# Reading a Helix-and-Strand Site on a Nucleotidyl Transferase Domain

The most distinctive feature of this site is a phenylalanine on a target helix, a broad aromatic side chain set among leucines and an isoleucine. Around that greasy patch lie charged residues of both signs, so a binder must satisfy two kinds of chemistry at once. The target is a polymerase nucleotidyl transferase domain-containing protein from the Bacteroidota/Chlorobiota group, and the binder is a minibinder of 68 residues.

Target sequence: MPEAHPSSEDSPASSDREIQSIRSQLREALPRLREKYAIDRLYLHGSRVREEASPESDLDVLVDFQDTMAGREVSLLDFIALKQELEELLSMEVDLGERKALRGPAGEKIQEEAESI

Starting binder sequence: NKYKREFRKMYRNYFRSPDFSPRERKRMEEAREFFEEAPDDEENDPVMEEIYKVVARFVRRALRRMKQ

Folding the sequences together gives this model.
Amino acid sequence: MPEAHPSSEDSPASSDREIQSIRSQLREALPRLREKYAIDRLYLHGSRVREEASPESDLDVLVDFQDTMAGREVSLLDFIALKQELEELLSMEVDLGERKALRGPAGEKIQEEAESI
Amino acid sequence: NKYKREFRKMYRNYFRSPDFSPRERKRMEEAREFFEEAPDDEENDPVMEEIYKVVARFVRRALRRMKQ
């Protein structure tokens, strides 16, 4: 008889495993994403990094694109395509932002909590 | 096209807001150029919908910053 363990999913270790799975998937895809979208760096932030997320929470992602002087200019269409590809990869809603668009005290807090992939 | 009309309204209302960063203003301007260059006889276009959604998100984030 199969018996599911009704383990507590709200423990720090359980939340840690969820975010680590997301990180692993992103790390595996990152070389391809870097080449396709001229990405310099990806970050996670928000409730999932703070371990306050529900299963329905969006994944908060920040991106740095390569500068126009160092690479080709990244368009709005490229930004949209990246957001959609991340959602497909992870099977979850992604709230994609540009790190360089962050402003003010709230933006500073986001940058402090952001964790590089 | 409803996204072209809705984008124009959003752009007019918010582009000059001091709460946008230079990067966000650049993205707003790219969207404006995209919509102006789009064929006038264009029907519902999934790309236009996605551009609108992204720009609307930038507006929401800028408005949230005003509350701080």
């Amino acid at each position: 008889m199969p018996e599911a363990h009704p383990s507590s999913e709200d423990s720090p270790a359980s939340s840690d495993r969820e975010i680590q799975s997301i990180r692993s998937q992103l790390r595996e895809a990152l070389p391809r994403l870097r080449e396709k979208y001229a990405i310099d760096r990806l970050y996670l932030h928000g409730s999932r990094v703070r371990e306050e997320a529900s299963p329905e929470s969006d994944l908060d992602v920040l991106v740095d694109f390569q500068d126009t002087m160092a690479g080709r200019e990244v368009s709005l269409l490229d930004f949209i395509a990246l957001k959609q590809e991340l959602e497909e990869l992870l099977s979850m809603e992604v709230d994609l932002g540009e790190r360089k668009a962050l402003r003010g005290p709230a933006g500073e807090k986001i940058q402090e909590e952001a964790e590089s992939i | 096209n409803k996204y072209k009309r809705e984008f124009r309204k959003m752009y007019r209302n918010y582009f000059r807001s001091p709460d946008f960063s230079p990067r966000e203003r650049k993205r707003m301007e790219e969207a404006r150029e995209f919509f102006e260059e789009a064929p006038d006889d264009e029907e519902n276009d999934p790309v236009m919908e996605e551009i609108y959604k992204v720009v609307a998100r930038f507006v929401r984030r800028a408005l949230r910053r005003m509350k701080q």

The phenylalanine is the target's Phe79. Its neighbours include Leu76, Leu77 and Ile80, while Glu73, Lys83, Asp95, Glu98 and Arg103 supply the charge. The starting binder met this surface with helix 2, helix 3 and the loop before helix 2. Its Val54 and Ile51 covered the greasy patch, and several arginines faced the target's acids.

None of these binders was made or tested: structures and outcomes alike are computed, and every effect on binding is a prediction. Each step below altered the incumbent, meaning the design predicted to be best up to that point.

## Helix 2 beside Glu73, Glu98 and Ala101

Step 1 made two changes on the binder's helix 2: Lys26 to His and Glu30 to Ser. The pair was predicted to bind more weakly, and the incumbent stayed. Lys26 had formed a salt bridge with the target's Glu73, while Glu30 had packed against Leu76 and hydrogen-bonded to its backbone. The model gave no reliable placement for either new side chain. Serine is probably too short to replace glutamate's reach, but the two changes were not separated.

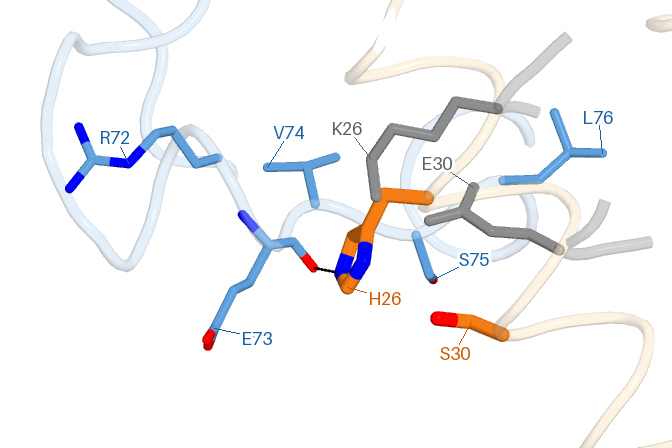
Lys26 to His and Glu30 to Ser near target residues Glu73, Val74 and Leu76, with the old side chains gray, the new ones orange and the target's residues blue. The close-ups each come from a single predicted structure, whose polar contacts are dashed; only those that persist from model to model count as bonds in the text.

Step 2 combined Glu24 to Pro, on helix 2, with Arg61 to Met, on helix 3. The modelled interaction became weaker, so neither change was kept. Glu24 had rested against the target's Ala101, and Arg61 had paired with Asp95. Methionine carries no charge to answer Asp95, which may have contributed; the share due to proline is unknown, and the new contacts could not be read with confidence.

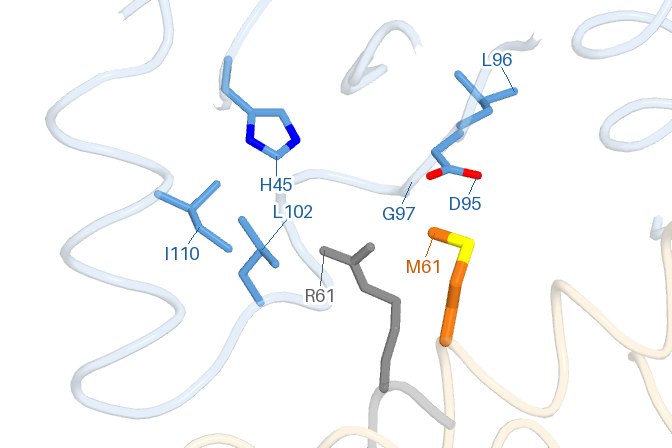
Arg61 to Met, shown with target residues Asp95, Leu96 and Gly97.

Step 3 tested Arg23 to Trp, on helix 2. This change was predicted to stabilize the complex, and it became part of the incumbent. Arg23 had packed on Glu98 and Ala101 and formed a salt bridge with Glu98, but it also lay near the like-charged Lys100. Trp23 packed on Phe79 and Glu98 instead. Salt bridges from Lys26 to Glu73 and from Arg27 to Glu98 disappeared, as did Ser21's contact with Arg103. Aromatic contact with Phe79 may have outweighed those losses.

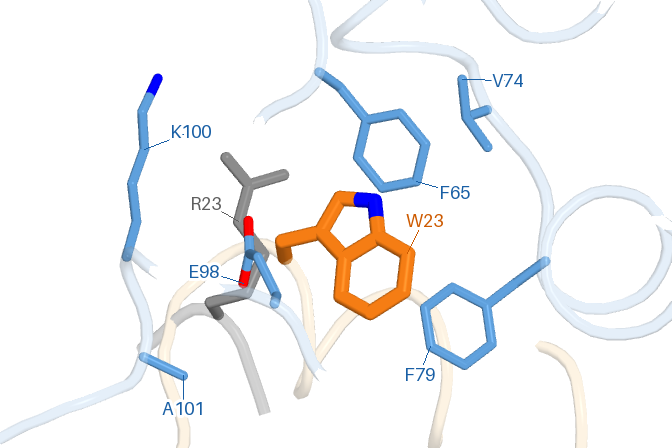
Arg23 to Trp, shown with target residues Phe79, Glu98 and Lys100.

Step 4 changed Glu24 to Leu, one position along the same helix. The variant was predicted to bind far more weakly and was set aside. In the incumbent, Glu24 packed against the target's Ala101; the leucine had no dependable modelled position. A nonpolar side chain might have been expected to suit alanine, so the contacts do not explain the size of this loss.

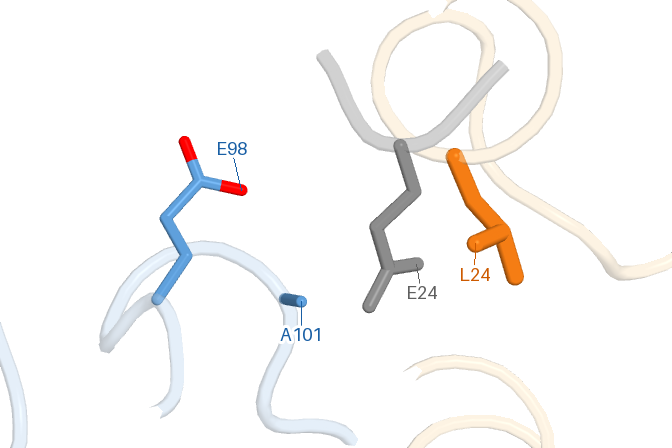
Glu24 to Leu beside target residues Glu98 and Ala101, with the variant laid onto the earlier design's pose.

## Helix 3 along Phe79

Step 5 replaced Phe58 on helix 3, in the change Phe58 to Met. A large predicted loss followed, and Phe58 was retained. It had packed directly on the target's Phe79, aromatic ring to aromatic side chain. Methionine is greasy but not aromatic, a difference that may matter here, although its own placement was too uncertain to inspect.

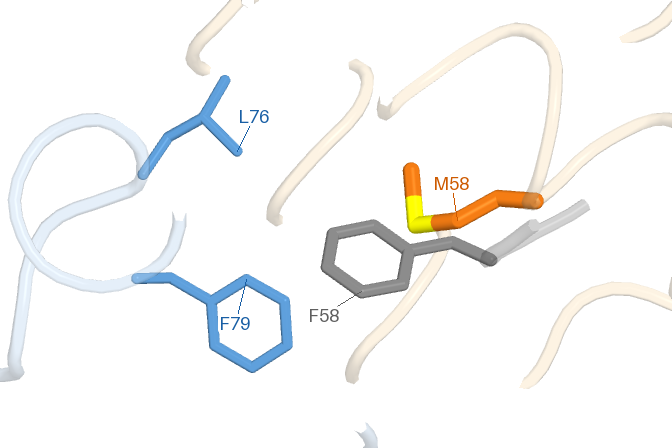
Phe58 to Met, shown with target residues Leu76 and Phe79.

Step 6 paired Glu30 to Asp, on helix 2, with Arg61 to Ile, on helix 3. Together they were predicted to destabilize the complex severely, and the incumbent was unchanged. Glu30 had packed on the target's Ser75 and Leu76 and hydrogen-bonded to the backbone of Leu76. Arg61 had formed a salt bridge with Asp95 and a hydrogen bond to the backbone of Leu96. Aspartate is shorter and isoleucine is uncharged, so either could have cost contacts; the step does not tell which did, and the model left both replacements unresolved.

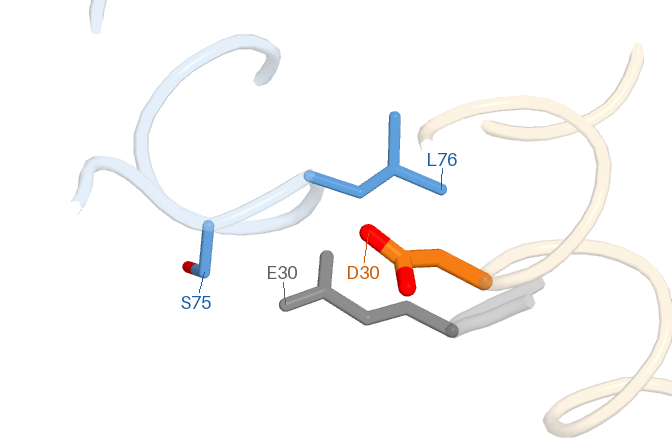
Glu30 to Asp, shown with target residues Ser75 and Leu76.

Step 7 returned to helix 3 with Phe58 to Trp. The variant was predicted to bind more weakly, and phenylalanine stayed in place. Trp58 kept the contact with the target's Phe79 and added one with Leu76. Elsewhere, Lys26 regained its salt bridge with Glu73, and Glu50 touched Gln84, while Glu30 came near the like-charged Glu73. More contacts did not mean a better prediction. Tryptophan's extra bulk may be poorly accommodated, though the contact list does not show this.

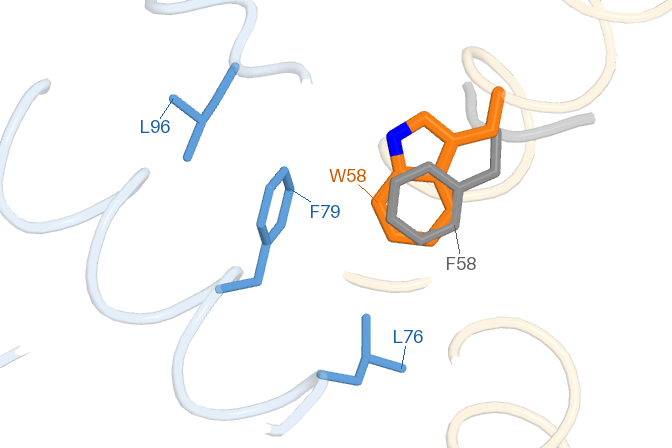
Phe58 to Trp, shown with target residues Leu76, Phe79 and Leu96.

Step 8 brought in Val55 to Trp, also on helix 3. The modelled interaction grew much weaker, and the change was dropped. Val55 had no steady contact with the target, and the tryptophan's position was not modelled confidently. The contacts therefore offer no explanation.

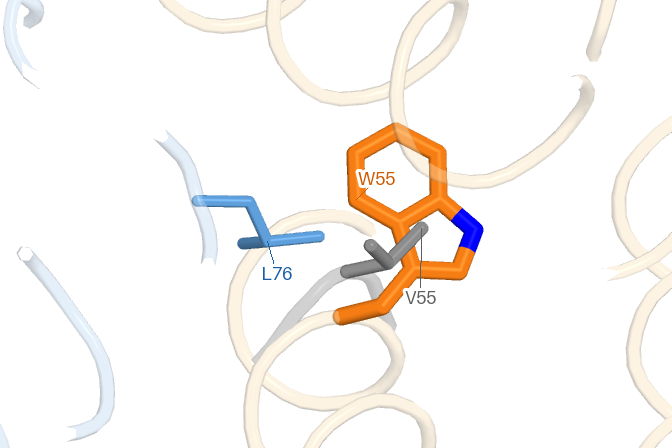
Val55 to Trp, shown with target residue Leu76.

## Helix 2 and the loop before it

Step 9 changed Arg27 to Phe, on helix 2. The result was a predicted gain in binding, and Phe27 joined the incumbent. Arg27 had touched only the target's Leu76 by this stage. Phe27 packed on Ser75, Leu76 and Phe79, and the neighbouring Lys26 gained a hydrogen bond to the backbone of Val74. A nonpolar aromatic side chain plausibly suits this greasy patch better than a charged one.

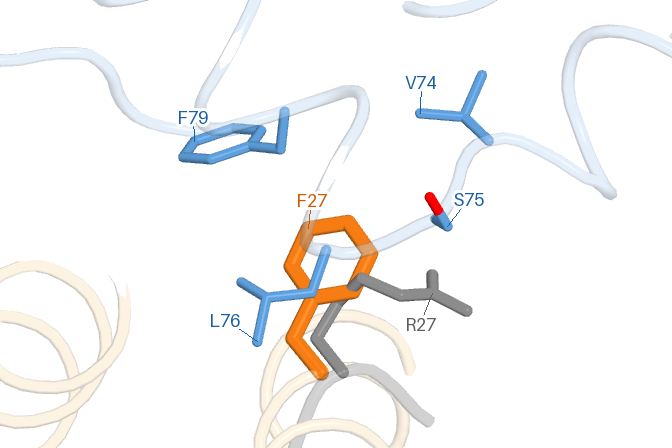
Arg27 to Phe, shown with target residues Ser75, Leu76 and Phe79.

Step 10 introduced Ser21 to Tyr, in the loop leading into helix 2. The complex was predicted to be strongly destabilized, so serine remained. Ser21 had packed on the target's Ala101, but no trustworthy contacts emerged for the tyrosine. The much larger side chain may simply have lacked room beside Ala101.

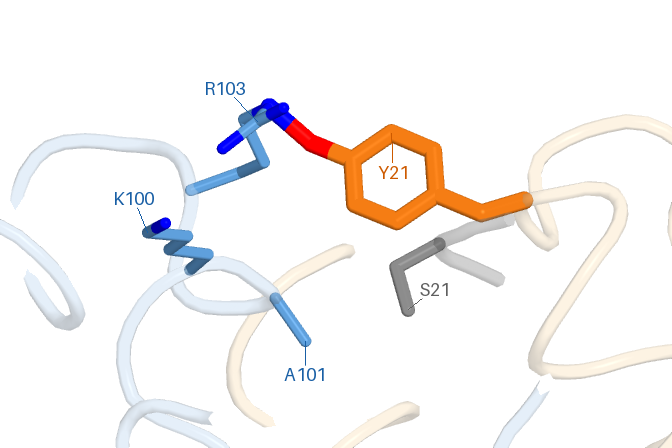
Ser21 to Tyr, shown with target residues Lys100, Ala101 and Arg103.

## Helix 3 from Leu77 to Gln84

Step 11 shortened an acid on helix 3: Glu50 to Asp. The variant was predicted to bind more weakly and was not carried forward. Glu50 had formed a salt bridge with the target's Lys83; Asp50 instead made a hydrogen bond to Gln84. Trading an attraction between full opposite charges for a contact with a neutral residue could account for the loss.

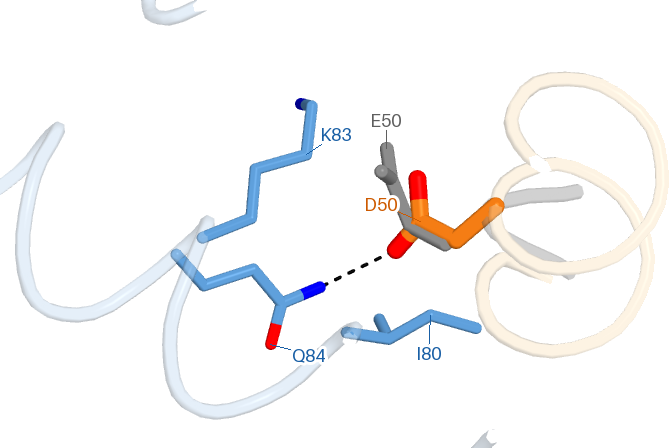
Glu50 to Asp, shown with target residues Lys83 and Gln84.

Step 12 made the change Ile51 to Pro, one residue further along. A severe predicted loss resulted, and Ile51 was kept. The isoleucine had packed on the target's Leu77 and Ile80, whereas the proline could not be placed with assurance. Proline fits poorly inside a helix, so the damage may have reached beyond this one contact.

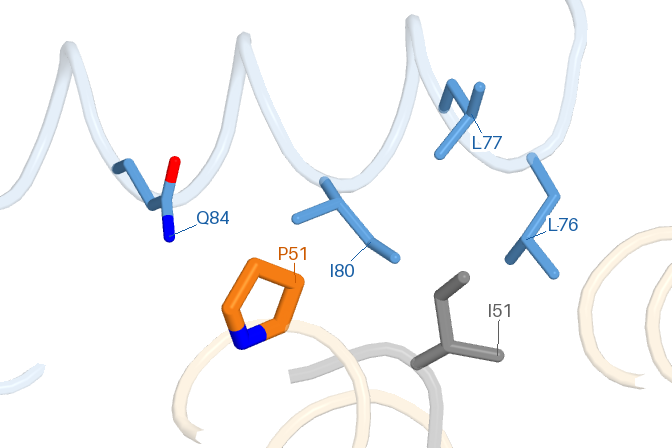
Ile51 to Pro near target residues Leu77 and Ile80, with the variant laid onto the earlier design's pose.

Step 13 placed a charge on the same helix through Val54 to Arg. Binding was predicted to become far weaker, leaving the incumbent as it was. Val54 had packed on the target's Phe79 and Ile80. Arginine's new contacts were unclear, but a charged side chain is a likely mismatch for that nonpolar pair.

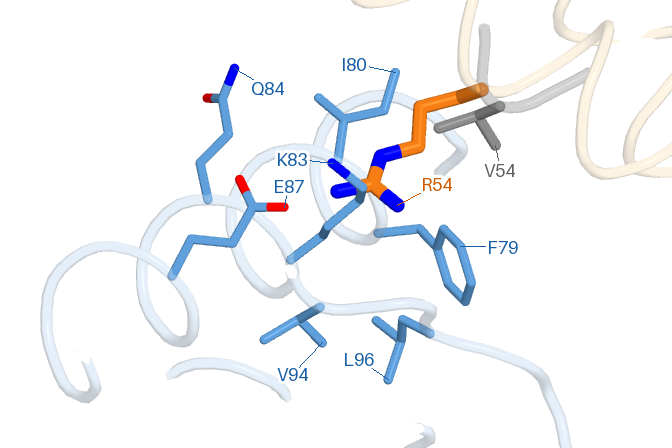
Val54 to Arg near target residues Phe79, Ile80 and Lys83, with the variant laid onto the earlier design's pose.

## Glu98, Gln84 and Asp95

Step 14 joined Trp23 to Arg, on helix 2, with Glu50 to Asp, on helix 3. The pair was predicted to bind more tightly, and both changes entered the incumbent. Trp23 had by now been packing on the target's Phe65 and Glu98, no longer on Phe79, which Phe27 covered. Arg23 kept both of those contacts and added a salt bridge with Glu98. Asp50 again exchanged the Lys83 salt bridge for a hydrogen bond to Gln84. Asp19 gained a salt bridge with Arg103, and Arg61 a hydrogen bond to the backbone of Leu96, while Arg57 lost its packing on Asp95. The restored charge pairing at Glu98 may have helped, but Arg23 was not tested alone in this setting, so the gain belongs to the pair.

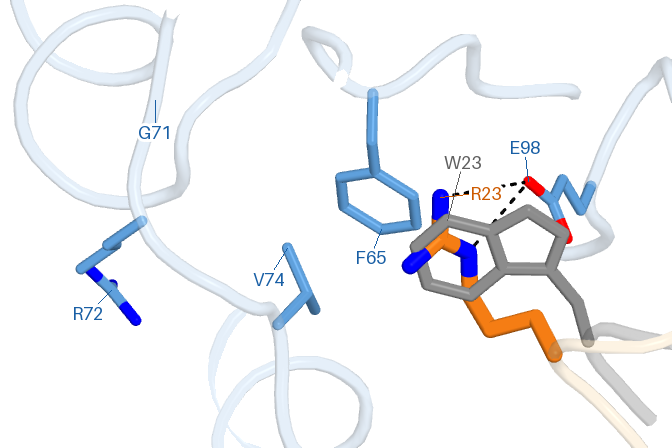
Trp23 to Arg, shown with target residues Phe65, Val74 and Glu98.

Step 15 changed Arg61 to Tyr, on helix 3. The modelled interaction was much weaker, and arginine was retained. Arg61 had held a salt bridge with the target's Asp95 and a hydrogen bond to the backbone of Leu96; Tyr61 made no steady contact. Arg57 regained packing on Asp95, but Phe58 lost its contact with Phe79. The missing positive charge is a reasonable suspect.

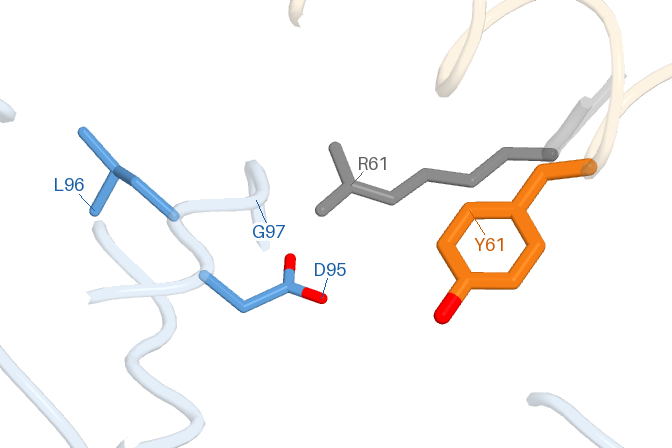
Arg61 to Tyr, shown with target residues Asp95, Leu96 and Gly97.

Step 16 altered the same position, Arg61 to Ile. It was predicted to bind more weakly, and the incumbent stood. Isoleucine, too, found no lasting contact, so the links to the target's Asp95 and Leu96 were lost, along with the salt bridge from Asp19 to Arg103. As with tyrosine, an uncharged side chain left Asp95 without its partner at this position.

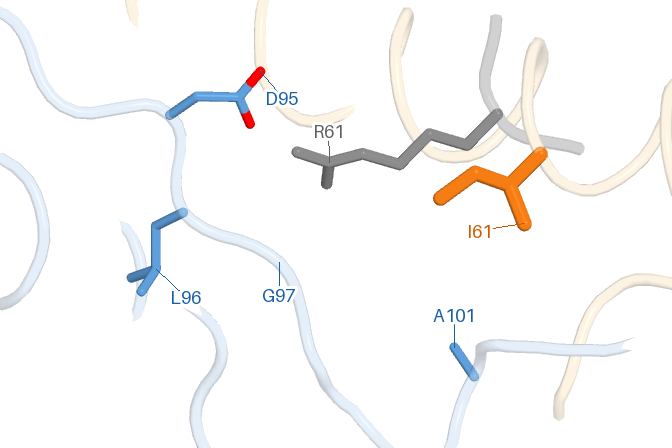
Arg61 to Ile, shown with target residues Asp95, Leu96 and Ala101.

## Helix 3 beyond the direct contacts

Step 17 made two changes on helix 3, Lys53 to Arg and Arg60 to Ala. Together they were predicted to stabilize the complex, and both were adopted. Neither position had a steady contact with the target before or after. Elsewhere, Gln68 gained packing on Ala106, and Asp19 lost its salt bridge with Arg103. These shifts do not clearly explain the gain, and neither change can be credited alone.

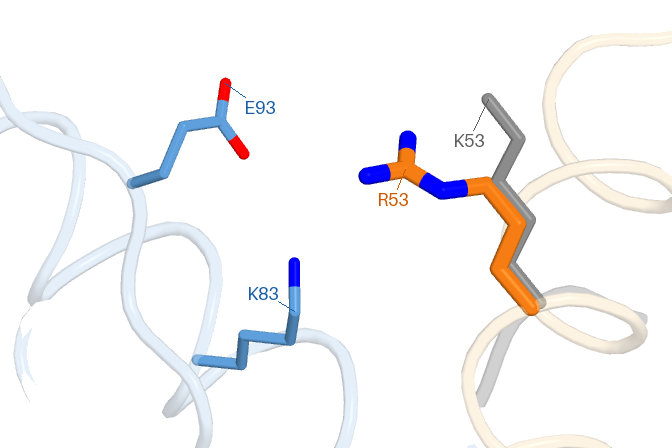
Lys53 to Arg, shown with target residues Lys83 and Glu93.

## The resulting complex

The design from step 17 was the best overall, and it was predicted to bind far more tightly than the starting binder. It differs from the start at four positions: Phe27, Asp50, Arg53 and Ala60. Position 23 ended as the arginine it began with.

Final binder sequence: NKYKREFRKMYRNYFRSPDFSPRERKFMEEAREFFEEAPDDEENDPVMEDIYRVVARFVARALRRMKQ

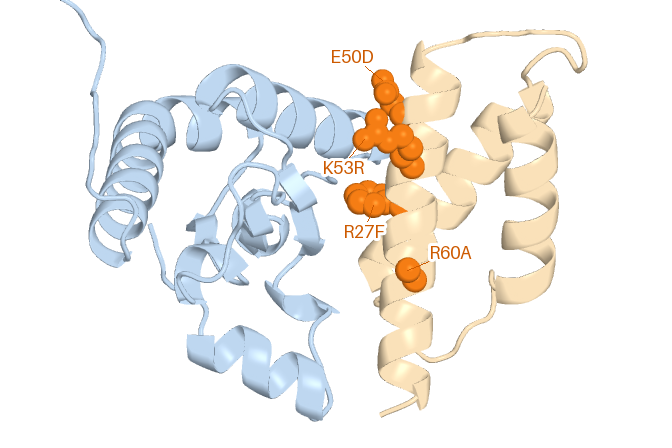
The whole final complex, with the target pale blue, the binder pale orange and the side chains that differ from the start shown as orange spheres.

## What this target wants from a binder

The predictions favor a greasy centre around the target's Phe79. Phenylalanine did better than arginine at binder position 27, and better than methionine or tryptophan at position 58. Val54 and Ile51 complete the patch over Phe79, Leu77 and Ile80; a charge at the first or a proline at the second was predicted to be very costly.

Around that centre, charge should be matched. Arg61 suits Asp95: tyrosine and isoleucine each weakened the prediction when tested alone, and methionine did so as part of a pair. Glu30 appears useful beside Leu76, though its replacements were only ever tested alongside other changes.

Two positions call for caution. At position 23, tryptophan was favored while position 27 was arginine, but arginine returned in a winning pair once Phe27 was present. At position 50, aspartate looked worse alone beside Trp23, yet belonged to that same pair. The best choice at each may depend on its neighbours.

Near Ala101, the predictions favor keeping Ser21 small and leaving Glu24 in place. Bulk is also best avoided at position 55, even without a direct contact there. Finally, the joint gain from Arg53 and Ala60 suggests that residues outside the contact surface deserve attention, although their separate effects remain unknown.